# A nanobody against a Hymenobacter tetratricopeptide repeat protein

Our target was a tetratricopeptide repeat protein from Hymenobacter.

Target sequence: MPEPMSRAEHLQWAKDRALAYVDAGDLASAGASFLSDLSKHPAIKPGTVHLLYALEALSGGLNTPDKVRAFINGTN

Starting nanobody, numbered sequentially rather than by an antibody scheme: QVQLQESGGGLVQAGGSLRLSCAVSGIIFSDSEFYWYRQAPGKQRELVAIITRDDIRLYADSAKGRFTISRDNTKNTVYLQMDNLKPEDTAVYYCNAIPPRGFYWGQGTQVTVSS

This is the structural model for those sequences.
Amino acid sequence: MPEPMSRAEHLQWAKDRALAYVDAGDLASAGASFLSDLSKHPAIKPGTVHLLYALEALSGGLNTPDKVRAFINGTN
Amino acid sequence: QVQLQESGGGLVQAGGSLRLSCAVSGIIFSDSEFYWYRQAPGKQRELVAIITRDDIRLYADSAKGRFTISRDNTKNTVYLQMDNLKPEDTAVYYCNAIPPRGFYWGQGTQVTVSS
């Protein structure tokens, strides 16, 4: 029986999946993937990240691949 | 199995109104967040409005005061009411659903605002 992912392992898994969408040029799906994956681990409080994502996206702060990568990689 | 079907787009004169609908099946609607994006030709998809599971509603600056996102849990439908439309609102509008597992896009509905 596999061990459950730690918070750090789950976070990195969510980042890796979202970054694949960034690499494919699909920035909106990168965000959706990231938010969805983060909500699946009990040690992660999804409300804060969802709100930060929303505020950045709505202000145009996530409109390039580099900005989306920075948001994803900077989430702890 | 999961379906998001947008409707309500069309051609409208500047200053007019449209109401977009996104009918949803195959997910737990009340546990989902919903987003409206739009994409004009040659541009990236742009987030316009968000409604959270707790009915918190947020808008891009370009939409504030003119657009209203809402949902009806009894009809499994998300809405975007768009008032005082401008030619720069011309785009394909996409519904995006984020339930507890996965994320899903609709096919889009065209909104064209003539001057």
């Amino acid at each position: 029986m596999p061990e459950p992912m730690s918070r750090a392992e789950h976070l990195q898994w969510a980042k890796d999946r979202a970054l694949a969408y960034v690499d494919a040029g699909d920035l909106a799906s990168a965000g959706a993937s990231f938010l969805s994956d983060l909500s699946k681990h009990p040690a992660i409080k999804p409300g804060t990240v969802h709100l930060l994502y929303a505020l950045e996206a709505l202000s145009g702060g996530l409109n390039t691949p580099d900005k989306v990568r920075a948001f994803i990689n900077g989430t702890n | 199995q999961v379906q998001l079907q947008e409707s309500g787009g069309g051609l409208v004169q500047a200053g007019g109104s449209l109401r977009l609908s996104c009918a949803v099946s195959g997910i737990i609607f009340s546990d989902s967040e919903f987003y409206w994006y739009r994409q004009a030709p040659g541009k990236q998809r742009e987030l316009v409005a968000i409604i959270t599971r707790d009915d918190i509603r947020l808008y891009a600056d370009s939409a504030k005061g003119r657009f209203t996102i809402s949902r009806d849990n009894t009809k499994n439908t998300v809405y975007l009411q768009m008032d005082n439309l401008k030619p720069e609102d011309t785009a394909v509008y996409y519904c995006n659903a984020i339930p507890p597992r996965g994320f899903y896009w609709g096919q889009g509905t065209q909104v064209t605002v003539s001057s």

Every structure here was modelled, and every binding outcome was a prediction rather than a measurement.

## CDR2 and the target's Leu58

Let's begin with L58M, in CDR2, where the binder's Leu58 rested against a target leucine that was also numbered 58. From what the model said, this edit likely had no effect on binding. The methionine reached target Ala54 and Leu55 as well as Leu58, but its greater flexibility may have offset the extra contact. The starting sequence remained our working design, the one on which edits were made.

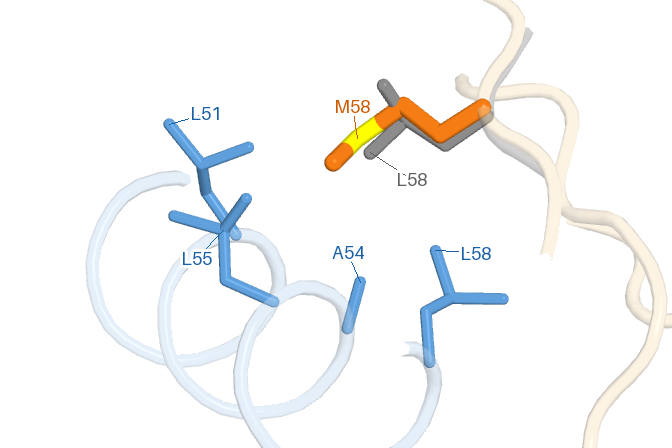
L58M, with the old side chain in gray, the new one in orange, and target Leu51, Ala54, Leu55 and Leu58 in blue. The close-ups each come from a single predicted structure, whose polar contacts are dashed; a bond that most other predictions lack is treated as absent in the text.

The next candidate paired I50R in CDR2 with G102S in CDR3. The binder's Ile50 lay against target Ala54 and Leu58, and its Gly102 made a backbone hydrogen bond to target Ser36. Once these edits were made, the predicted interaction was severely undermined. No reliable binding arrangement emerged. A charged arginine plausibly suited that nonpolar patch poorly, though the serine could also have contributed.

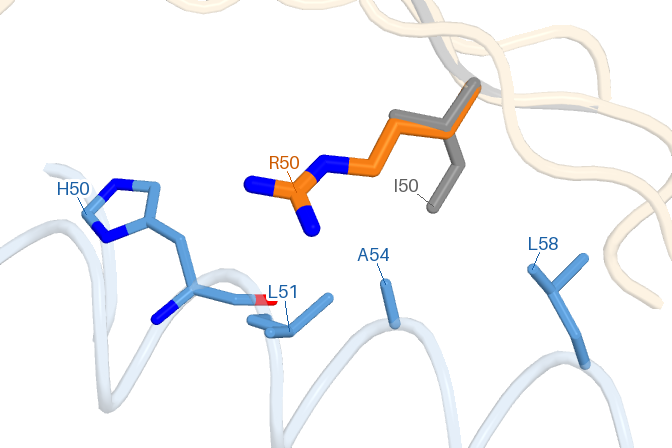
I50R, laid onto the earlier design's pose, beside target His50, Leu51, Ala54 and Leu58.

## Position 103 in CDR3

Now consider F103Y. The binder's Phe103 spread its ring across target Tyr21, Ser29, Ala32 and Ser33. Under this edit, predicted binding was far worse, and the model could not place the nanobody with confidence. Tyrosine added only a hydroxyl, so my reading is that the site had little room for extra length or polarity.

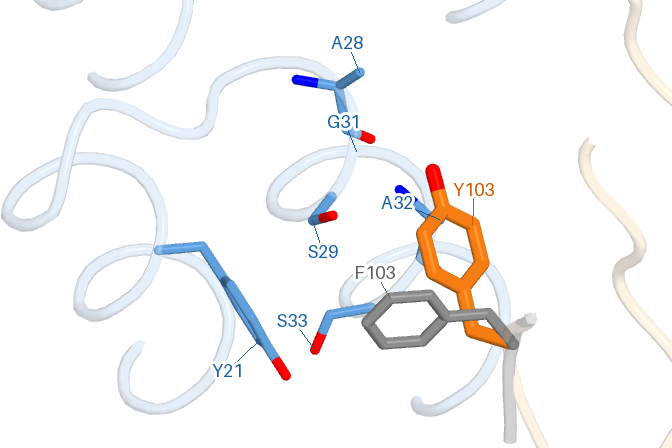
F103Y, superimposed on the earlier pose, near target Tyr21, Ser29, Ala32 and Ser33.

F103R exchanged the same ring, next to target Tyr21 and Ala32, for a long, positively charged side chain. This variant was predicted to be strongly affinity-lowering. Its contacts were too uncertain to read, but partly burying a charge there may have been costly.

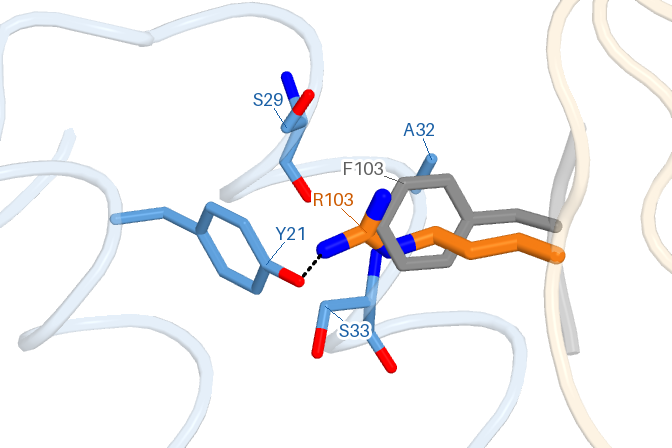
F103R with target Tyr21, Ser29, Ala32 and Ser33.

With F103N, a short amide took the ring's place over that stretch of target helix. In the model, this edit heavily disfavored binding, and no dependable complex formed. Excess bulk could hardly explain this one, so I suspect that a polar side chain was a poor cover for target Ala32.

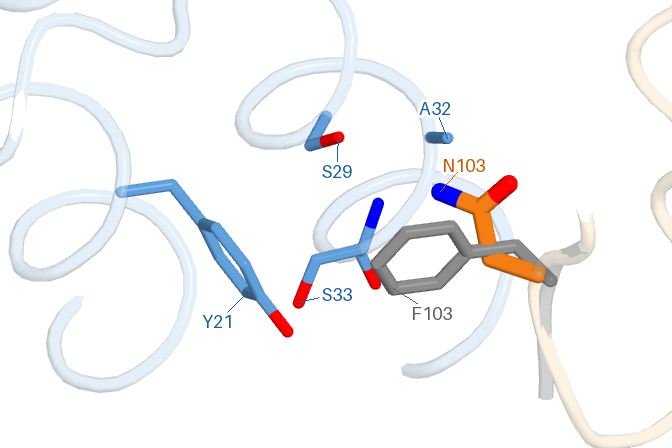
F103N, laid onto the earlier pose, facing target Tyr21, Ser29, Ala32 and Ser33.

## The loops along the target helices

Y35V in CDR1 came together with L58F. The binder's Tyr35 grazed target Leu35, His50 and Tyr53, while its Leu58 met the target's Leu58. The computed effect on binding, judged against the working design, was a large reduction. The model found no convincing fit. Valine may have left a gap, or phenylalanine may have crowded its neighbors, and we could not separate the two.

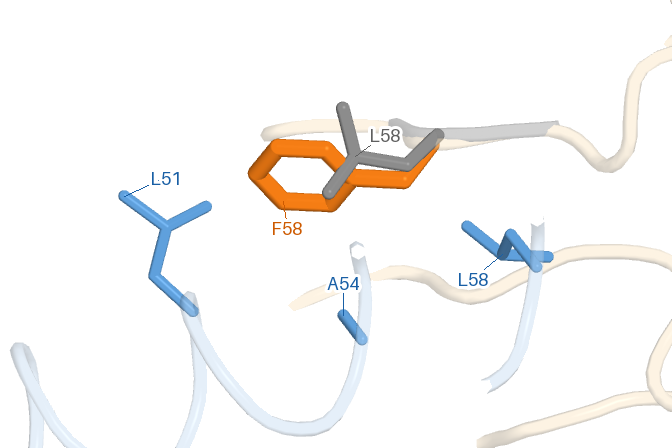
L58F, overlaid on the earlier pose, with target Leu51, Ala54 and Leu58.

F103I put a branched aliphatic side chain where the binder's ring had met target Tyr21, Ser29, Ala32 and Ser33. According to the model, it likely diminished binding a great deal, leaving the nanobody's placement unresolved. Being hydrophobic was apparently insufficient here, and shape probably mattered too.

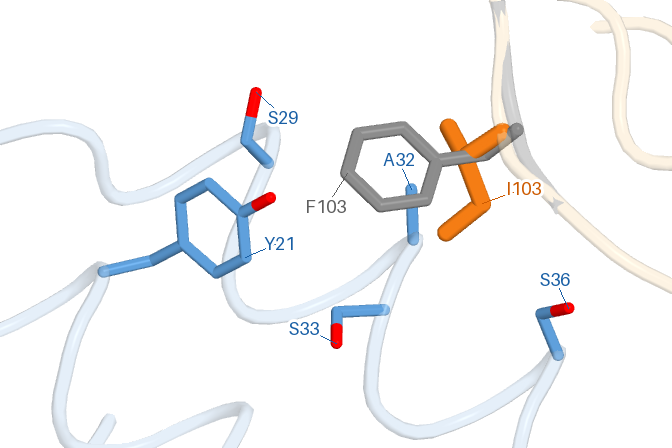
F103I, set on the earlier pose, among target Tyr21, Ser29, Ala32, Ser33 and Ser36.

At the base of CDR3, N96D changed an asparagine that only brushed target Ala32. With this edit made, the modelled interaction was greatly weakened. There was no trustworthy pose to inspect, and so light an original contact explained little. Aspartate is nearly the same size, which suggested trouble from placing a charge in a sheltered spot.

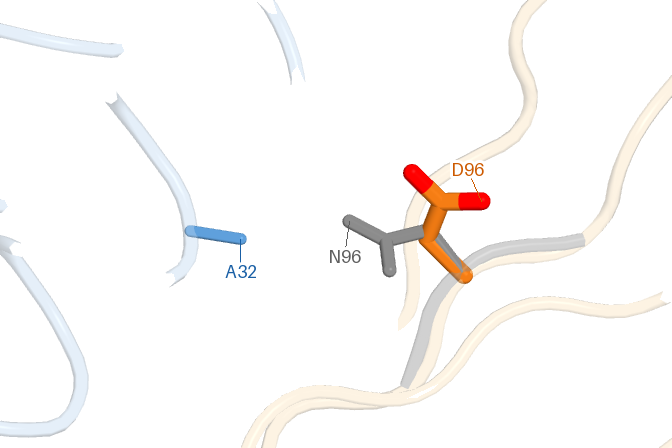
N96D, laid onto the earlier pose, next to target Ala32.

Another candidate combined I50T and F103L. The binder's Ile50 had touched target Ala54 and Leu58, and its Phe103 the patch around target Ala32. Under this pair, binding was predicted to be far worse, with no clear docking arrangement. Threonine offered less nonpolar surface and leucine a different shape, so either could have spoiled the fit.

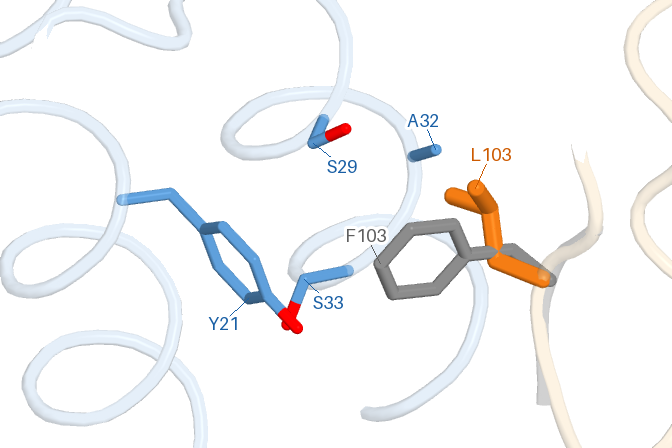
F103L, superimposed on the earlier pose, with target Tyr21, Ser29, Ala32 and Ser33.

I98N replaced a CDR3 isoleucine nestled against target Ala32, Leu35 and Ser36. The model classed this variant as sharply affinity-lowering and could not settle on a bound structure. An amide generally needs hydrogen-bond partners when it leaves water, and the target's alanine and leucine side chains offered none, which probably explained the loss.

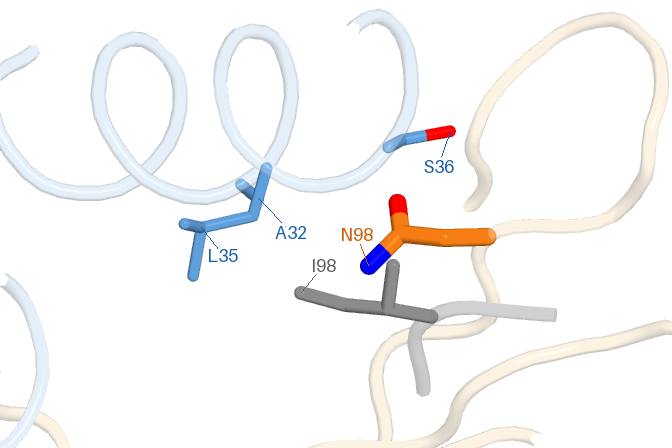
I98N with target Ala32, Leu35 and Ser36.

L58M then returned alongside I98V, so the edits involved the contact with target Leu58 and the one with target Ala32, Leu35 and Ser36. Together they disfavored binding in the prediction. The methionine now lay against target Leu51 and Ala54, while the valine kept Ala32 and Ser36 but lost Leu35. Since L58M alone had been neutral, the shorter valine was the likelier cause, although the methionine's contacts had shifted too.

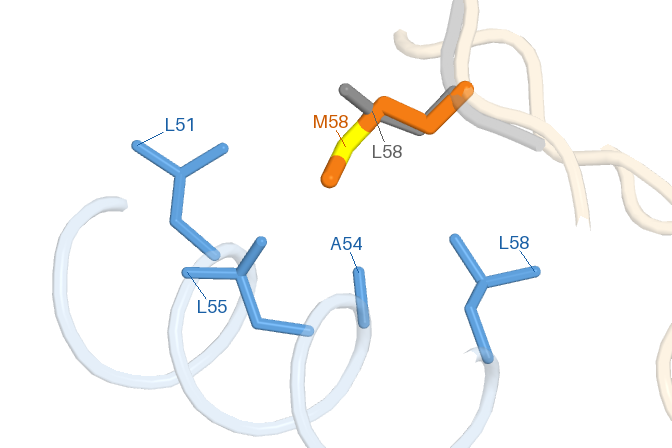
L58M beside target Leu51, Ala54, Leu55 and Leu58.

L58I and G102A altered the binder leucine touching target Leu58 and the glycine whose backbone bonded to target Ser36. Relative to the working design, their predicted effect was a reduction in binding. Both contacts survived, so they did not explain the result. Altered branching or a less accommodating loop backbone might have been responsible.

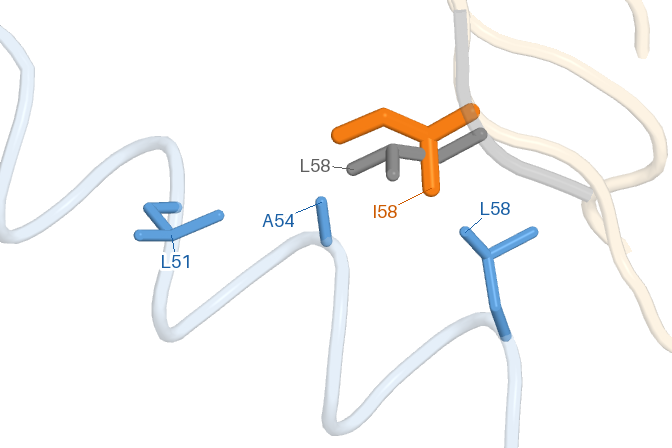
L58I near target Leu51, Ala54 and Leu58.

## The CDR3 turn and the edge of CDR2

P100K and F103P together moved a proline along CDR3. The binder's Pro100 had only skimmed target Ser36, Ser39 and Lys40, while its Phe103 covered target Tyr21, Ser29, Ala32 and Ser33. From what the model said, the pair likely enhanced binding, and this candidate became the working design.

The new Lys100 leaned on target Ser39, and Pro103 sat against target Ala32, Ser33 and Ser36. Over in CDR1, the binder's Glu33 gained a hydrogen bond to target His50. Because proline restricts the backbone, moving it may have reshaped the loop while presenting a compact nonpolar ring to the helix. Neither edit was tried alone, so the credit belonged to the pair.

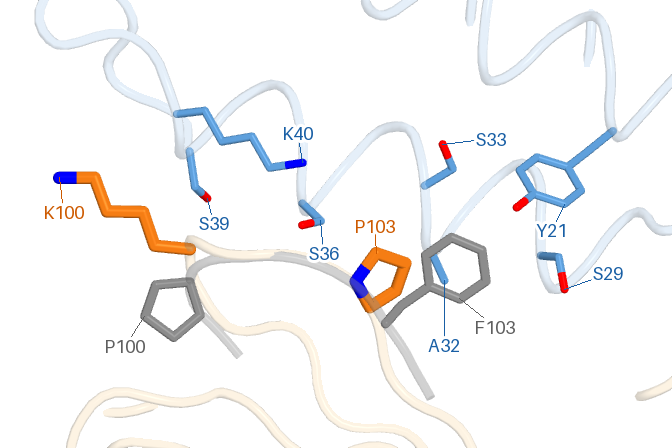
F103P and P100K with target Tyr21, Ser29, Ala32, Ser33, Ser36, Ser39 and Lys40.

On that background came L58F and G102D, again at the leucine facing target Leu58 and the glycine bonded to target Ser36. Once both were made, the computed interaction was badly undermined. The phenylalanine met target Leu51 instead. The aspartate formed salt bridges with target Arg17 and Lys40, but lost the backbone bond and sat near the like charge of target Asp37.

Elsewhere, the binder's Pro103 gained target Tyr21 and Ser29, while its Glu33 lost packing against target His50 and its Tyr35 against target Leu35 and Tyr53. The new contacts seemed to come at the expense of CDR1's fit.

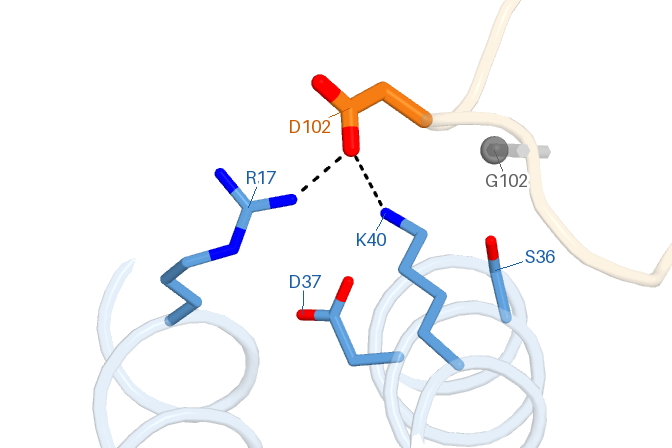
G102D among target Arg17, Ser36, Asp37 and Lys40.

Y59N changed a CDR2 tyrosine that made only glancing contact with target Leu58. Under this edit, predicted binding was better, and it was carried into the working design. The asparagine hardly touched the target either, but its neighbors gained contacts. Binder Leu58 reached target Leu55, binder Ala60 met target Leu58, and binder Asp61 formed a backbone-to-backbone hydrogen bond with that same leucine.

Meanwhile, the binder's Tyr35 lost its packing with target Tyr53, and its Lys100 with target Ser39. I would infer that removing the bulky ring let this segment settle closer, outweighing those losses.

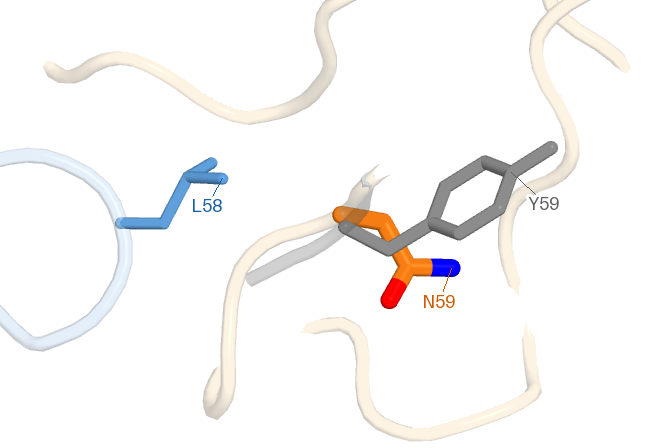
Y59N beside target Leu58.

G102D was then tried alone, at a point when the glycine's backbone bonded to both target Ser36 and Lys40. The variant was predicted to be strongly affinity-lowering. A salt bridge to target Arg17 replaced those bonds. Binder Pro103 traded target Ser36 for Tyr21, and binder Trp105 lost target Ala32 while gaining a hydrogen bond to target Ser29. Both aspartate candidates had given up the backbone bond to Ser36, suggesting that a salt bridge could not compensate for unseating the loop.

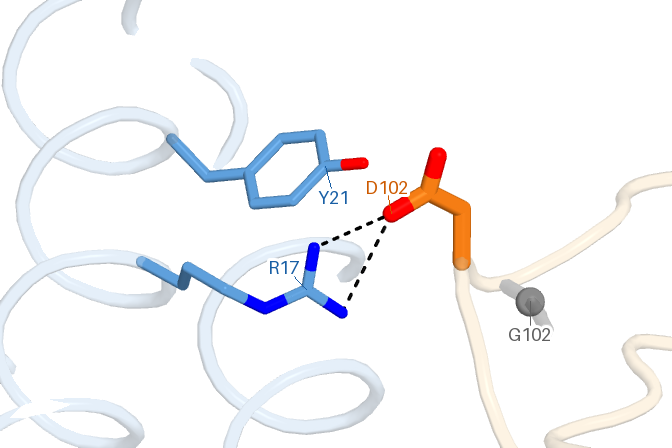
G102D, with the old binder laid onto the new pose, near target Arg17 and Tyr21.

Nearby, P99S replaced a CDR3 proline whose backbone also hydrogen-bonded to target Ser36. This edit favored binding in the model and joined the working design. The serine kept that bond, and two contacts came back: binder Tyr35 with target Tyr53, and binder Lys100 with target Ser39. The binder's Pro103 let go of target Ser33. Perhaps a freer backbone allowed the loop to relax against the helix.

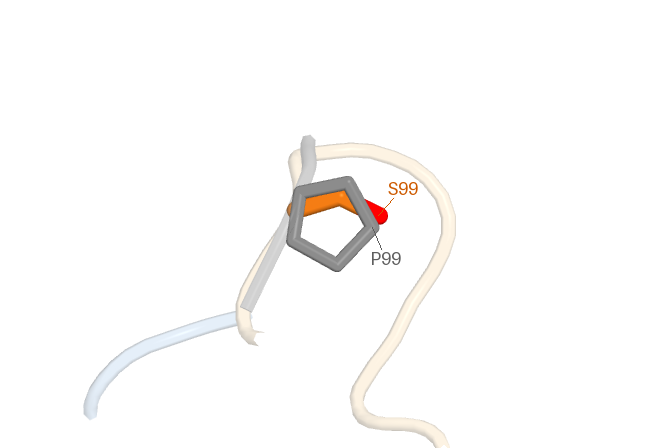
P99S, with no target residue close enough to be drawn.

## Around target Leu35 and Ser39

Back in CDR1, Y35Q exchanged the ring now resting on target Leu35 and Tyr53 for a flexible amide. Judged against the working design, the predicted effect on binding was a reduction. The glutamine kept only faint contact with target Leu35. It probably lacked the broad surface that had let tyrosine span both target residues.

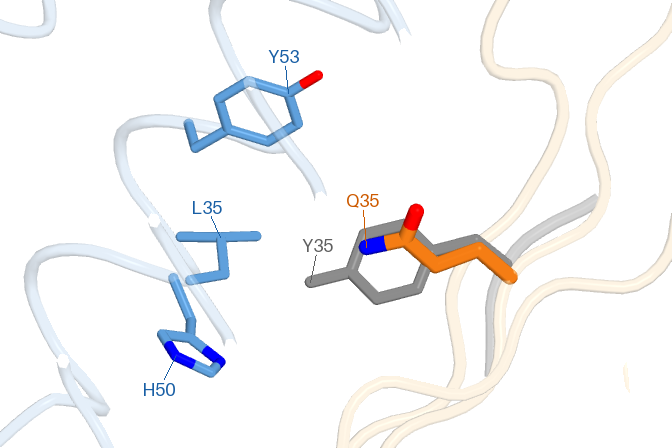
Y35Q with target Leu35, His50 and Tyr53.

N59L and K100Q changed the binder asparagine that grazed target Leu58 and the lysine that lay against target Ser39. As the model saw it, they likely had no effect on binding, and the working design stayed as it was. The leucine remained marginal to the interface, while the glutamine kept the Ser39 contact and added a hydrogen bond to its backbone. That bond may simply have replaced one to water, though opposing effects of the two edits were also possible.

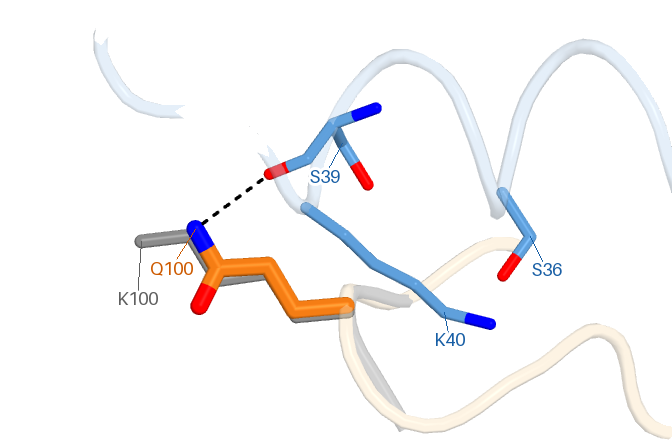
K100Q alongside target Ser36, Ser39 and Lys40.

## The whole interface

The best design overall carried Y59N, P99S, P100K and F103P. It was predicted to bind far better than the starting nanobody, and its interface was modelled with confidence.

Its sequence was: QVQLQESGGGLVQAGGSLRLSCAVSGIIFSDSEFYWYRQAPGKQRELVAIITRDDIRLNADSAKGRFTISRDNTKNTVYLQMDNLKPEDTAVYYCNAISKRGPYWGQGTQVTVSS

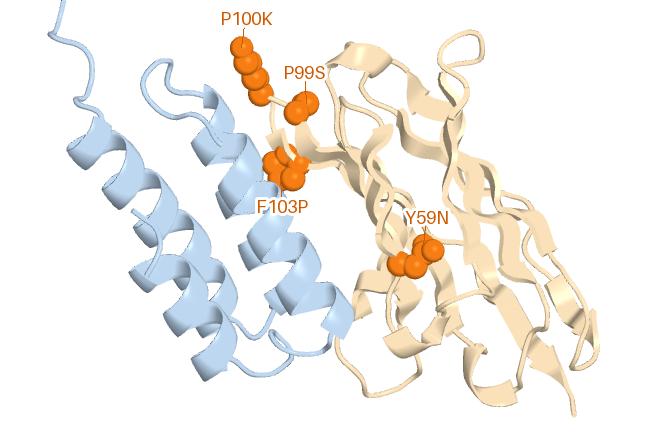
The whole final complex, with the target in pale blue, the binder in pale orange, and the side chains changed by Y59N, P99S, P100K and F103P as orange spheres.

So what did this target want from a binder? The predictions favored well-fitted nonpolar side chains against two helical stretches. On one, the binder's Leu47, Ile50, Ile56, Leu58 and Ala60 covered target Leu51, Ala54, Leu55, Ala57 and Leu58. On the other, the binder's Ile98, Pro103 and Trp105 gathered around target Ala32, with the full length of isoleucine reaching target Leu35. The binder's aromatic Tyr35 linked the two stretches.

Hydrogen bonds completed the fit. Binder Glu33 paired with target His50, binder Tyr37 with target Tyr53, and binder Gln44 with the backbone of target Gly25. In CDR3, the backbones of Ser99 and Gly102 held target Ser36. The predictions favored serine and glycine at those positions, with proline at 103 accompanied by lysine or glutamine at 100. At binder position 59, they favored something smaller than tyrosine, although that side chain scarcely met the target.

They argued against aspartate at binder positions 96 and 102, amides in place of Tyr35 or Ile98, and tyrosine, arginine, asparagine or isoleucine at 103, at least in the starting loop. Above all, they favored keeping the hydrophobic contacts and the backbone bonds to target Ser36 intact, even when a new salt bridge was within reach.